# Fitting a nanobody to a Serratia integrase

The surface this nanobody covers is a patch of helices and neighbouring loops, part hydrophobic and part charged, on a tyrosine-type recombinase/integrase from Serratia. All structures and outcomes here are model predictions, untested by experiment.

Target: MSTATILKVCEFYISFVKISIKMLPHAWIYPIDKRRNPKKIIARFTFNSRAEVQRERLNLDDSLLIRAAANSQAVWVGLSMDLALVTGQRVSDISSLKWSDIHDGRVWVTQQKTNARLAIPVDLELVSAGLKLDAVLSRCKVACGECETVLASHLRSALSPSTISMGFTKARKDSGLSWSRPPSFHELRSLSARLYSKEKEGDFAQRLLGHKTAEMTAKYQDDRGNNWVNV

Starting nanobody: QVQLVESGGGLVQAGGSLRLSCAASGFTDSIRASWWYRQAPGKEREWVAAINRANGKSWYADSVKGRFTISRDNAKNTVYLQMNSLKPEDTAVYYCNVHPGGGGDDTNSYWGQGTQVTVSA

Co-folded model of the target and the binder:
């Protein structure tokens, strides 16, 4: 019976359940990287940005409203969005992520679709969205401390990718935002990449998504031959 | 020039009410959503309320639900926070925040200077 127990009861739950909406001031996030990927320099294309809603693109403003609407549902709905946005991972990888995959200060992901192996530091922060990975994981732990998976239902069972996607869809509808082709949960990954591309240098966003580049191949040949990408 | 200006803060007795305003000027894109945050001394900034500016739907932190109401007047480009049944723990600097929506830069965020709210016991 210790301070750790006391910390986990009320302070962790109240603070961490709500912290996903809490945002750091973004005034100090300025254009960080003019020399992004050397392959493509072409900035933005806006051929029909004004004719209708976005091309199913999810911007940060809308994601934060959807996240706020998720608070009306089971806690895993919002946590799944937080985890997707801060880690950049697909719904299938988030749904299957286990606590045993988190050790040595990293989240170890083998992407189901591509078999890319990633080691994501738990201190990763997405400042634009006010998310810290370790804080998100702590909130997941409070929500279901005895589950095998990081995300779990109120019945302590793993969540399927389709269940997570449906929770997002309900939150999106509850937000009252409109699109001609509404964004799916997958759009959180695209948003994550765009936000990290502005916050981090080099090929960070590509590495986080598990995409290989010629620069990445040359840079990480000394990864001890085990094929894990340090993010 | 883009600007957010909060007003309406002050000193009030517990159980009292205040109405905060956040006036936006200089934005070329329509503002689709607005937020209120607060920060007490020595604590992290925390979210208080959010509003969809188009349809008026709103959401609240549990600590203020039922006591605070966020609203908007799009003709004045202004968002309000009506705070009722104030408690000493509501003492903080209150900030409004917007992210320009639509086809703009996803990472741009604008904050006001904040307005002090002090609730005495």
């Amino acid at each position: 019976m210790s301070t750790a127990t006391i910390l986990k009861v009320c302070e962790f739950y109240i603070s961490f359940v709500k912290i996903s909406i809490k945002m750091l001031p973004h005034a100090w996030i300025y254009p960080i990287d003019k020399r992004r990927n050397p392959k493509k320099i072409i900035a933005r294309f806006t051929f029909n940005s004004r004719a209708e809603v976005q091309r199913e693109r999810l911007n940060l403003d809308d994601s934060l409203l959807i996240r706020a609407a998720a608070n009306s549902q089971a806690v895993w709905v919002g946590l799944s969005m937080d985890l997707a946005l801060v880690t950049g991972q697909r719904v299938s990888d988030i749904s299957s992520l286990k606590w045993s995959d988190i050790h040595d200060g990293r989240v170890w992901v083998t992407q189901q679709k591509t078999n890319a192996r990633l080691a994501i530091p738990v201190d990763l922060e997405l400042v634009s969205a006010g998310l810290k990975l370790d804080a998100v994981l702590s909130r997941c732990k409070v929500a279901c401390g005895e589950c095998e998976t990081v995300l779990a239902s109120h019945l302590r069972s793993a969540l399927s990718p389709s269940t997570i996607s449906m929770g997002f869809t309900k939150a999106r509808k509850d937000s009252g935002l409109s699109w001609s082709r509404p964004p799916s949960f997958h759009e959180l990954r695209s948003l994550s990449a765009r936000l990290y591309s502005k916050e981090k240098e080099g090929d960070f966003a590509q590495r986080l998504l598990g995409h290989k580049t010629a620069e990445m191949t040359a840079k990480y040949q000394d990864d001890r031959g085990n094929n894990w990408v340090n993010v | 020039q883009v600007q957010l200006v909060e007003s309406g803060g002050g000193l009030v007795q517990a159980g009292g009410s205040l109405r905060l305003s956040c006036a936006a000027s200089g934005f070329t894109d329509s503002i689709r959503a607005s937020w209120w945050y607060r920060q007490a001394p020595g604590k992290e900034r925390e979210w208080v309320a959010a509003i969809n500016r188009a349809n008026g739907k709103s959401w609240y932190a549990d600590s203020v639900k039922g006591r605070f109401t966020i609203s908007r007047d799009n003709a004045k480009n202004t968002v309000y926070l009506q705070m009722n049944s104030l408690k000493p723990e509501d003492t903080a600097v209150y900030y409004c925040n917007v992210h320009p929506g639509g086809g703009g830069d996803d990472t741009n965020s604008y904050w006001g200077q904040g307005t002090q709210v002090t609730v005495s016991a």

Numbering runs sequentially along each chain, without an antibody scheme. Mutations are always in the binder, and each design is compared with the current lead, initially the starting nanobody.

## Design 1

Q: What do A33I in CDR1 and D106W in CDR3 do?

A: They are predicted to diminish binding sharply. Binder A33 rested against target L65, while binder D106 lay against target N59 and formed a salt bridge with R194. The mutant cannot be placed reliably. Added bulk or lost charge could be responsible.

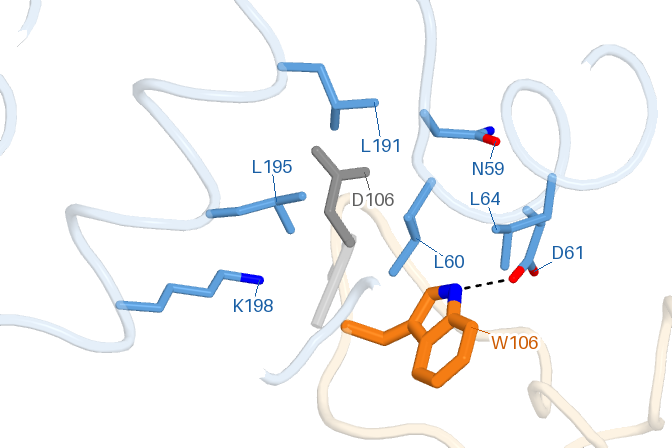
D106W near target N59, L60 and K198, with the old side chain gray, the new one orange and target residues blue. Throughout, dashed lines are the polar contacts of just the one model drawn; a bond that most other predictions lack is treated as absent in the text.

## Design 2

Q: How do H99L and D106H, both in CDR3, fare?

A: The modelled interaction gets weaker. Binder H99 nestled against target L60, D61 and L64, and the mutant's position is uncertain. Leucine changes that fit, and histidine lacks the negative charge that paired with target R194. Either may matter.

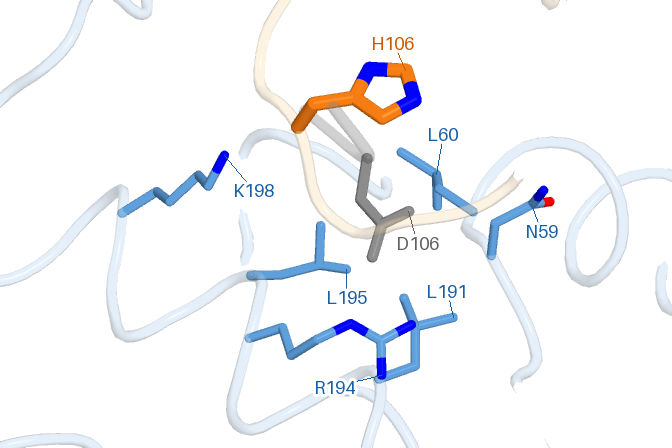
D106H overlaid near target N59, R194 and K198.

## Design 3

Q: What follows from N55T in CDR2?

A: It is predicted to boost binding and becomes the current lead. Asparagine grazed target S175 and G176, whereas threonine grazes only G176. The binder repositions, but these faint contacts do not explain the gain.

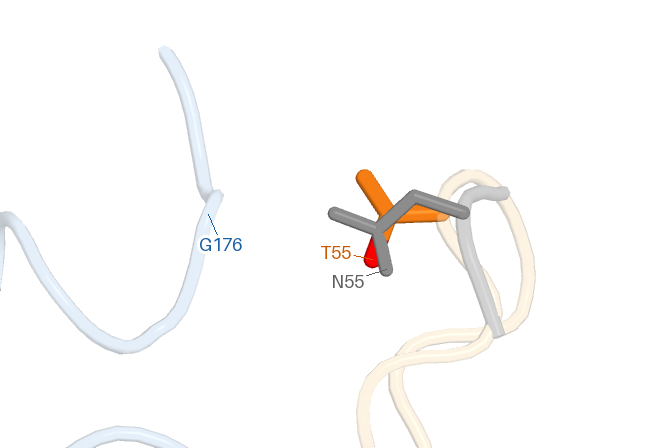
N55T beside target G176.

## Design 4

Q: What happens with R32F in CDR1 and T107I in CDR3?

A: The modelled interaction gets much weaker. Binder R32 formed a salt bridge with target D62, and binder T107 touched target L195 and K198, hydrogen bonding to the lysine. Neither new side chain can make those polar bonds, which may be why no dependable arrangement emerges.

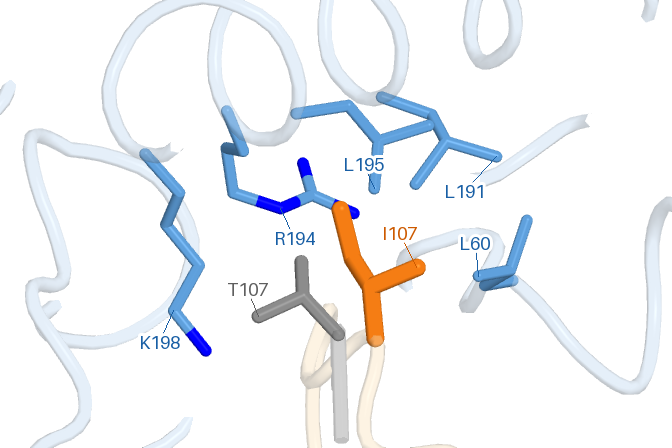
T107I overlaid near target R194, L195 and K198.

## Design 5

Q: How does N52S in CDR2 affect the complex?

A: It is predicted to diminish binding. Asparagine leaned on target L65 and hydrogen bonded to the backbone of S175. Serine, probably too short for that role, only brushes target L177. The binder moves and its W35 and H99 gain hydrogen bonds to target D61, apparently without making up the loss.

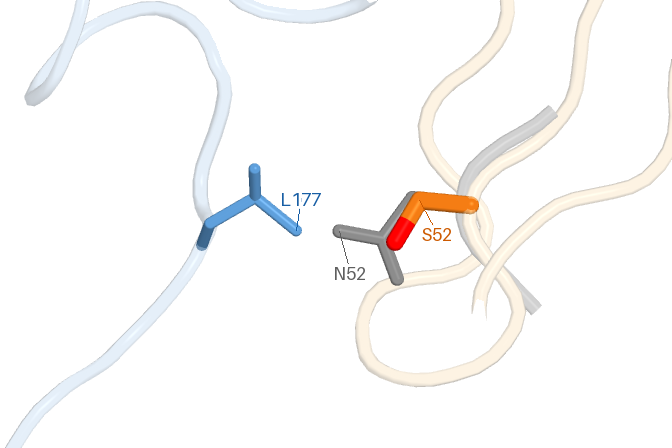
N52S beside target L177.

## Design 6

Q: What comes of R32W in CDR1 with S109N in CDR3?

A: The modelled interaction weakens greatly, leaving no trustworthy placement. Tryptophan cannot keep the salt bridge to target D62, while binder S109 had only skimmed target K8. Losing the arginine is a plausible cause, but the effect of S109N cannot be separated from it.

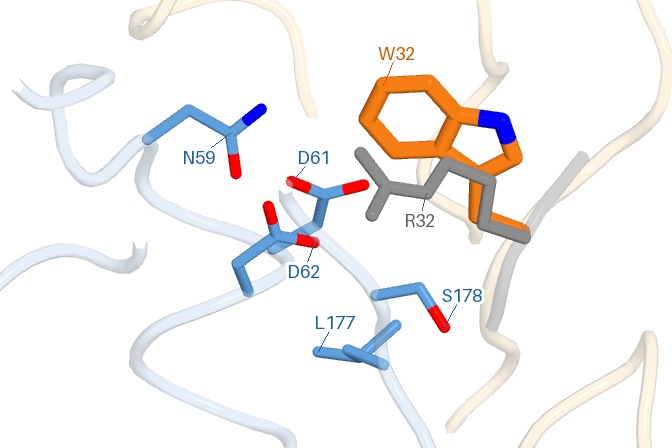
R32W overlaid near target D61, D62 and L177.

## Design 7

Q: What does I51T in CDR2 do?

A: It is predicted to diminish binding severely. Isoleucine made only glancing contact with target L65, too little to explain why the mutant has no settled placement. This position usually faces into a nanobody's core, so a smaller, polar residue may undermine CDR2.

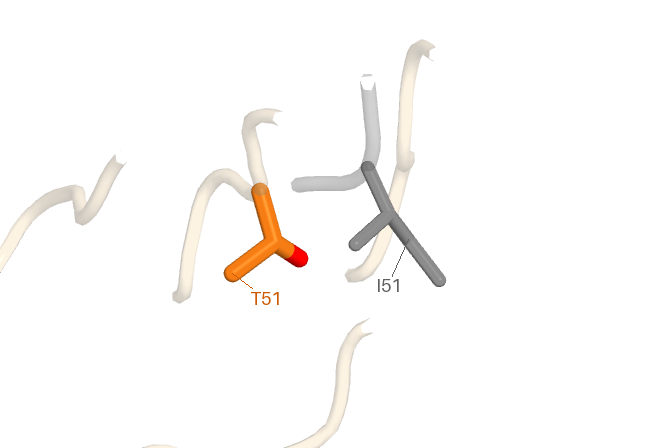
I51T, with no target residue close enough to draw.

## Design 8

Q: How do G103K and T107S in CDR3 perform?

A: The modelled interaction gets stronger, making this the current lead. Binder G103 had no lasting contact, and lysine just reaches target N59. Serine gives up threonine's hold on target L195 and its hydrogen bond to K198, which it now merely grazes. The binder realigns, but the contacts leave the gain unexplained.

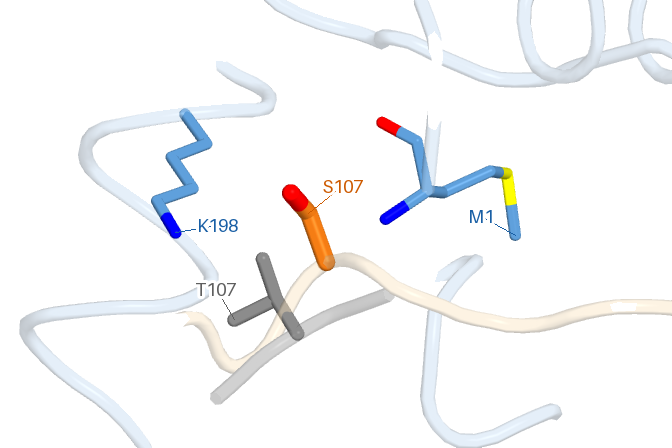
T107S near target M1 and K198.

## Design 9

Q: What is the effect of W59L in CDR2?

A: A large drop in binding is predicted. The tryptophan spread across target L65, A68, A69 and S175, and the leucine mutant cannot be positioned with confidence. Small target side chains probably leave a shallow surface that suits a broad ring better than leucine.

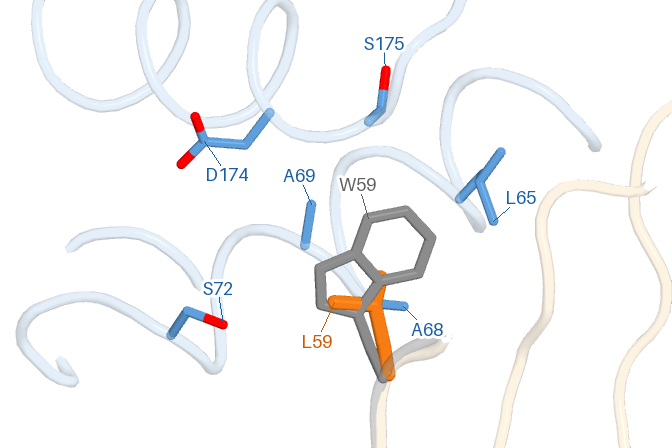
W59L overlaid near target L65, A68, A69 and S175.

## Design 10

Q: What do A33G in CDR1 and S107T in CDR3 do together?

A: They are predicted to boost binding, and both enter the current lead. Binder residue 33 trades contact with target L65 for a backbone hydrogen bond to D61, perhaps because glycine allows a closer approach. The restored threonine sits against target R194 and L195 and hydrogen bonds to K198, which serine only brushed.

As the binder resettles, its R32 backbone bonds to target D61, its D106 backbone to that of target L60, and its N108 to target K198. Binder N52 and W59 lose their packing against target L65. Neither mutation can be credited alone.

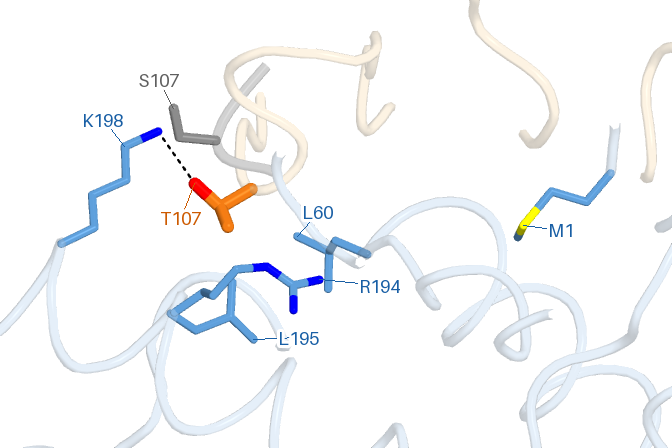
S107T near target R194, L195 and K198.

## Design 11

Q: What results from T28M in CDR1 plus G101V, G102A and K103G in CDR3?

A: The modelled interaction strengthens, and all four are carried forward. Binder positions 28 and 102 have no persistent contact before or after. V101 lightly touches target N59, and K103G removes a faint contact with target R57. These changes explain little, though replacing the glycines at 101 and 102 might steady the loop.

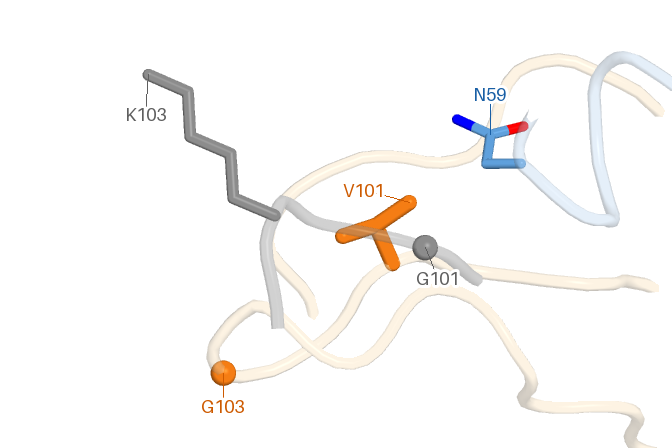
K103G and G101V near target N59.

## Design 12

Q: How do G33S in CDR1 and A50K in CDR2 fare?

A: They are predicted to diminish binding greatly, and no reliable complex emerges. Binder G33 bonded through its backbone to target D61, and binder A50 just touched target A68. Either larger side chain could crowd the target helix, and lysine also brings charge to a hydrophobic patch.

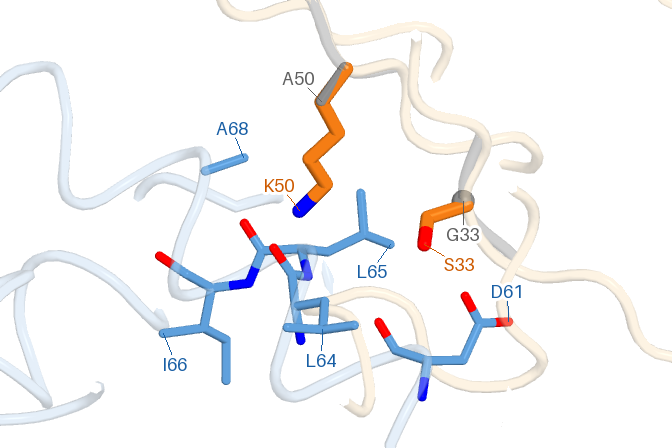
A50K and G33S overlaid near target D61, L64, L65 and A68.

## Design 13

Q: What happens with A102G and T107S in CDR3?

A: The modelled interaction gets weaker. Binder residue 102 still has no regular partner. Serine keeps target L195 and the hydrogen bond to K198 but loses R194, while binder W35 and V101 settle against target D61 and N59, respectively. A missing methyl group at either site may matter, although T107S was also part of the gain in design 8.

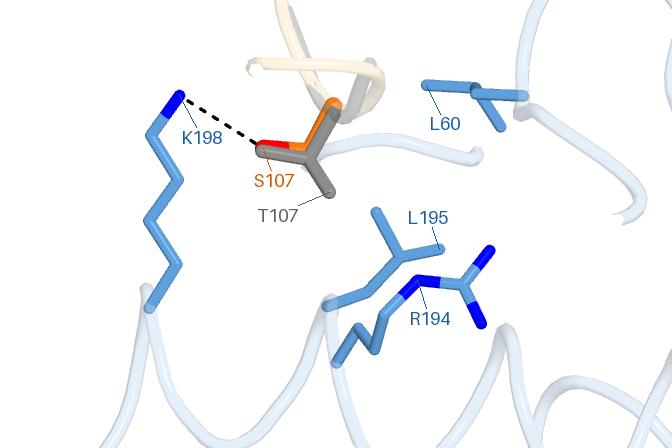
T107S near target R194, L195 and K198.

## Design 14

Q: What does S109L in CDR3 do?

A: It is predicted to diminish binding markedly. Serine only skimmed target S128, and leucine finds no stable partner, yet the binder moves. Its W35, W47 and W59 gain contact with target D61, A68 and L65, respectively, but its R32 and G33 lose their backbone bonds to D61, and R32 its packing there. The damage seems indirect, perhaps through a reshaped CDR3.

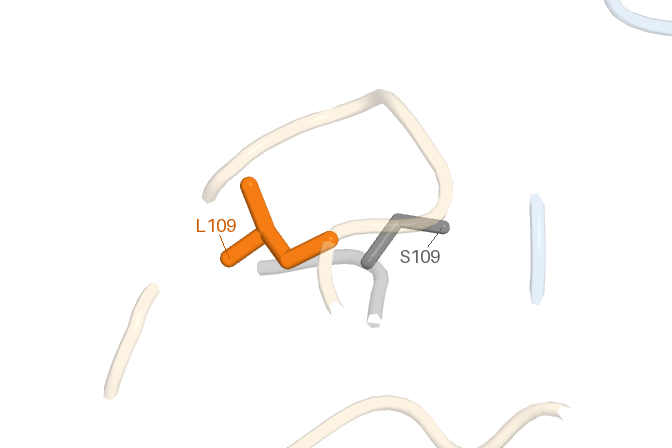
S109L, with no target residue close enough to draw.

## What this target wants

Design 11 is the best overall, with far stronger predicted binding than the start and a confidently modelled interface. It retains T28M, A33G, N55T, G101V and G102A.

Final nanobody: QVQLVESGGGLVQAGGSLRLSCAASGFMDSIRGSWWYRQAPGKEREWVAAINRATGKSWYADSVKGRFTISRDNAKNTVYLQMNSLKPEDTAVYYCNVHPVAGGDDTNSYWGQGTQVTVSA

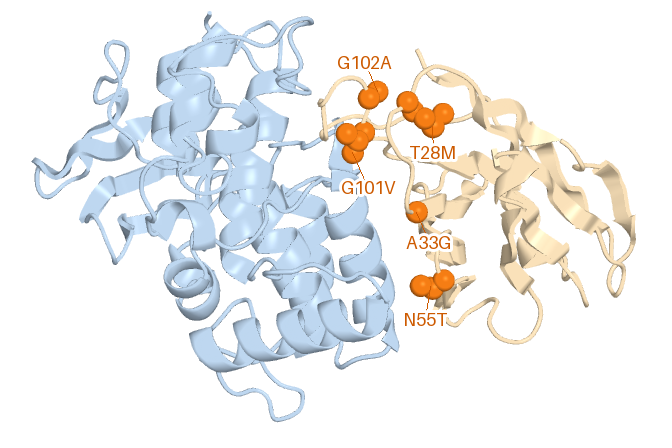
The final complex, with the target pale blue, the binder pale orange and side chains that differ from the start as orange spheres.

The predictions favor aromatic cover for the target helix running from L60 to S72. Binder W59 lies over target A68 and A69, W35 over L64 and L65, H99 against L60, D61 and L64, and framework W47 against N71. Binder G33 and R32 offer backbone hydrogen bonds to target D61, while binder N52 and K57 bond to the target backbone at S175 and D174.

Around this centre, the favored designs match charges: binder R32 with target D62, binder D106 with target R57 and R194, and binder D105 with target K198. Small polar side chains at binder T107 and N108 also hydrogen bond to that lysine.

The predictions argue against shrinking binder W59 or N52, making I51 polar, or placing leucine at 109. Larger residues at 33 or 50 and loss of charge at 32 or 106 also look risky, though they appear only in paired mutations.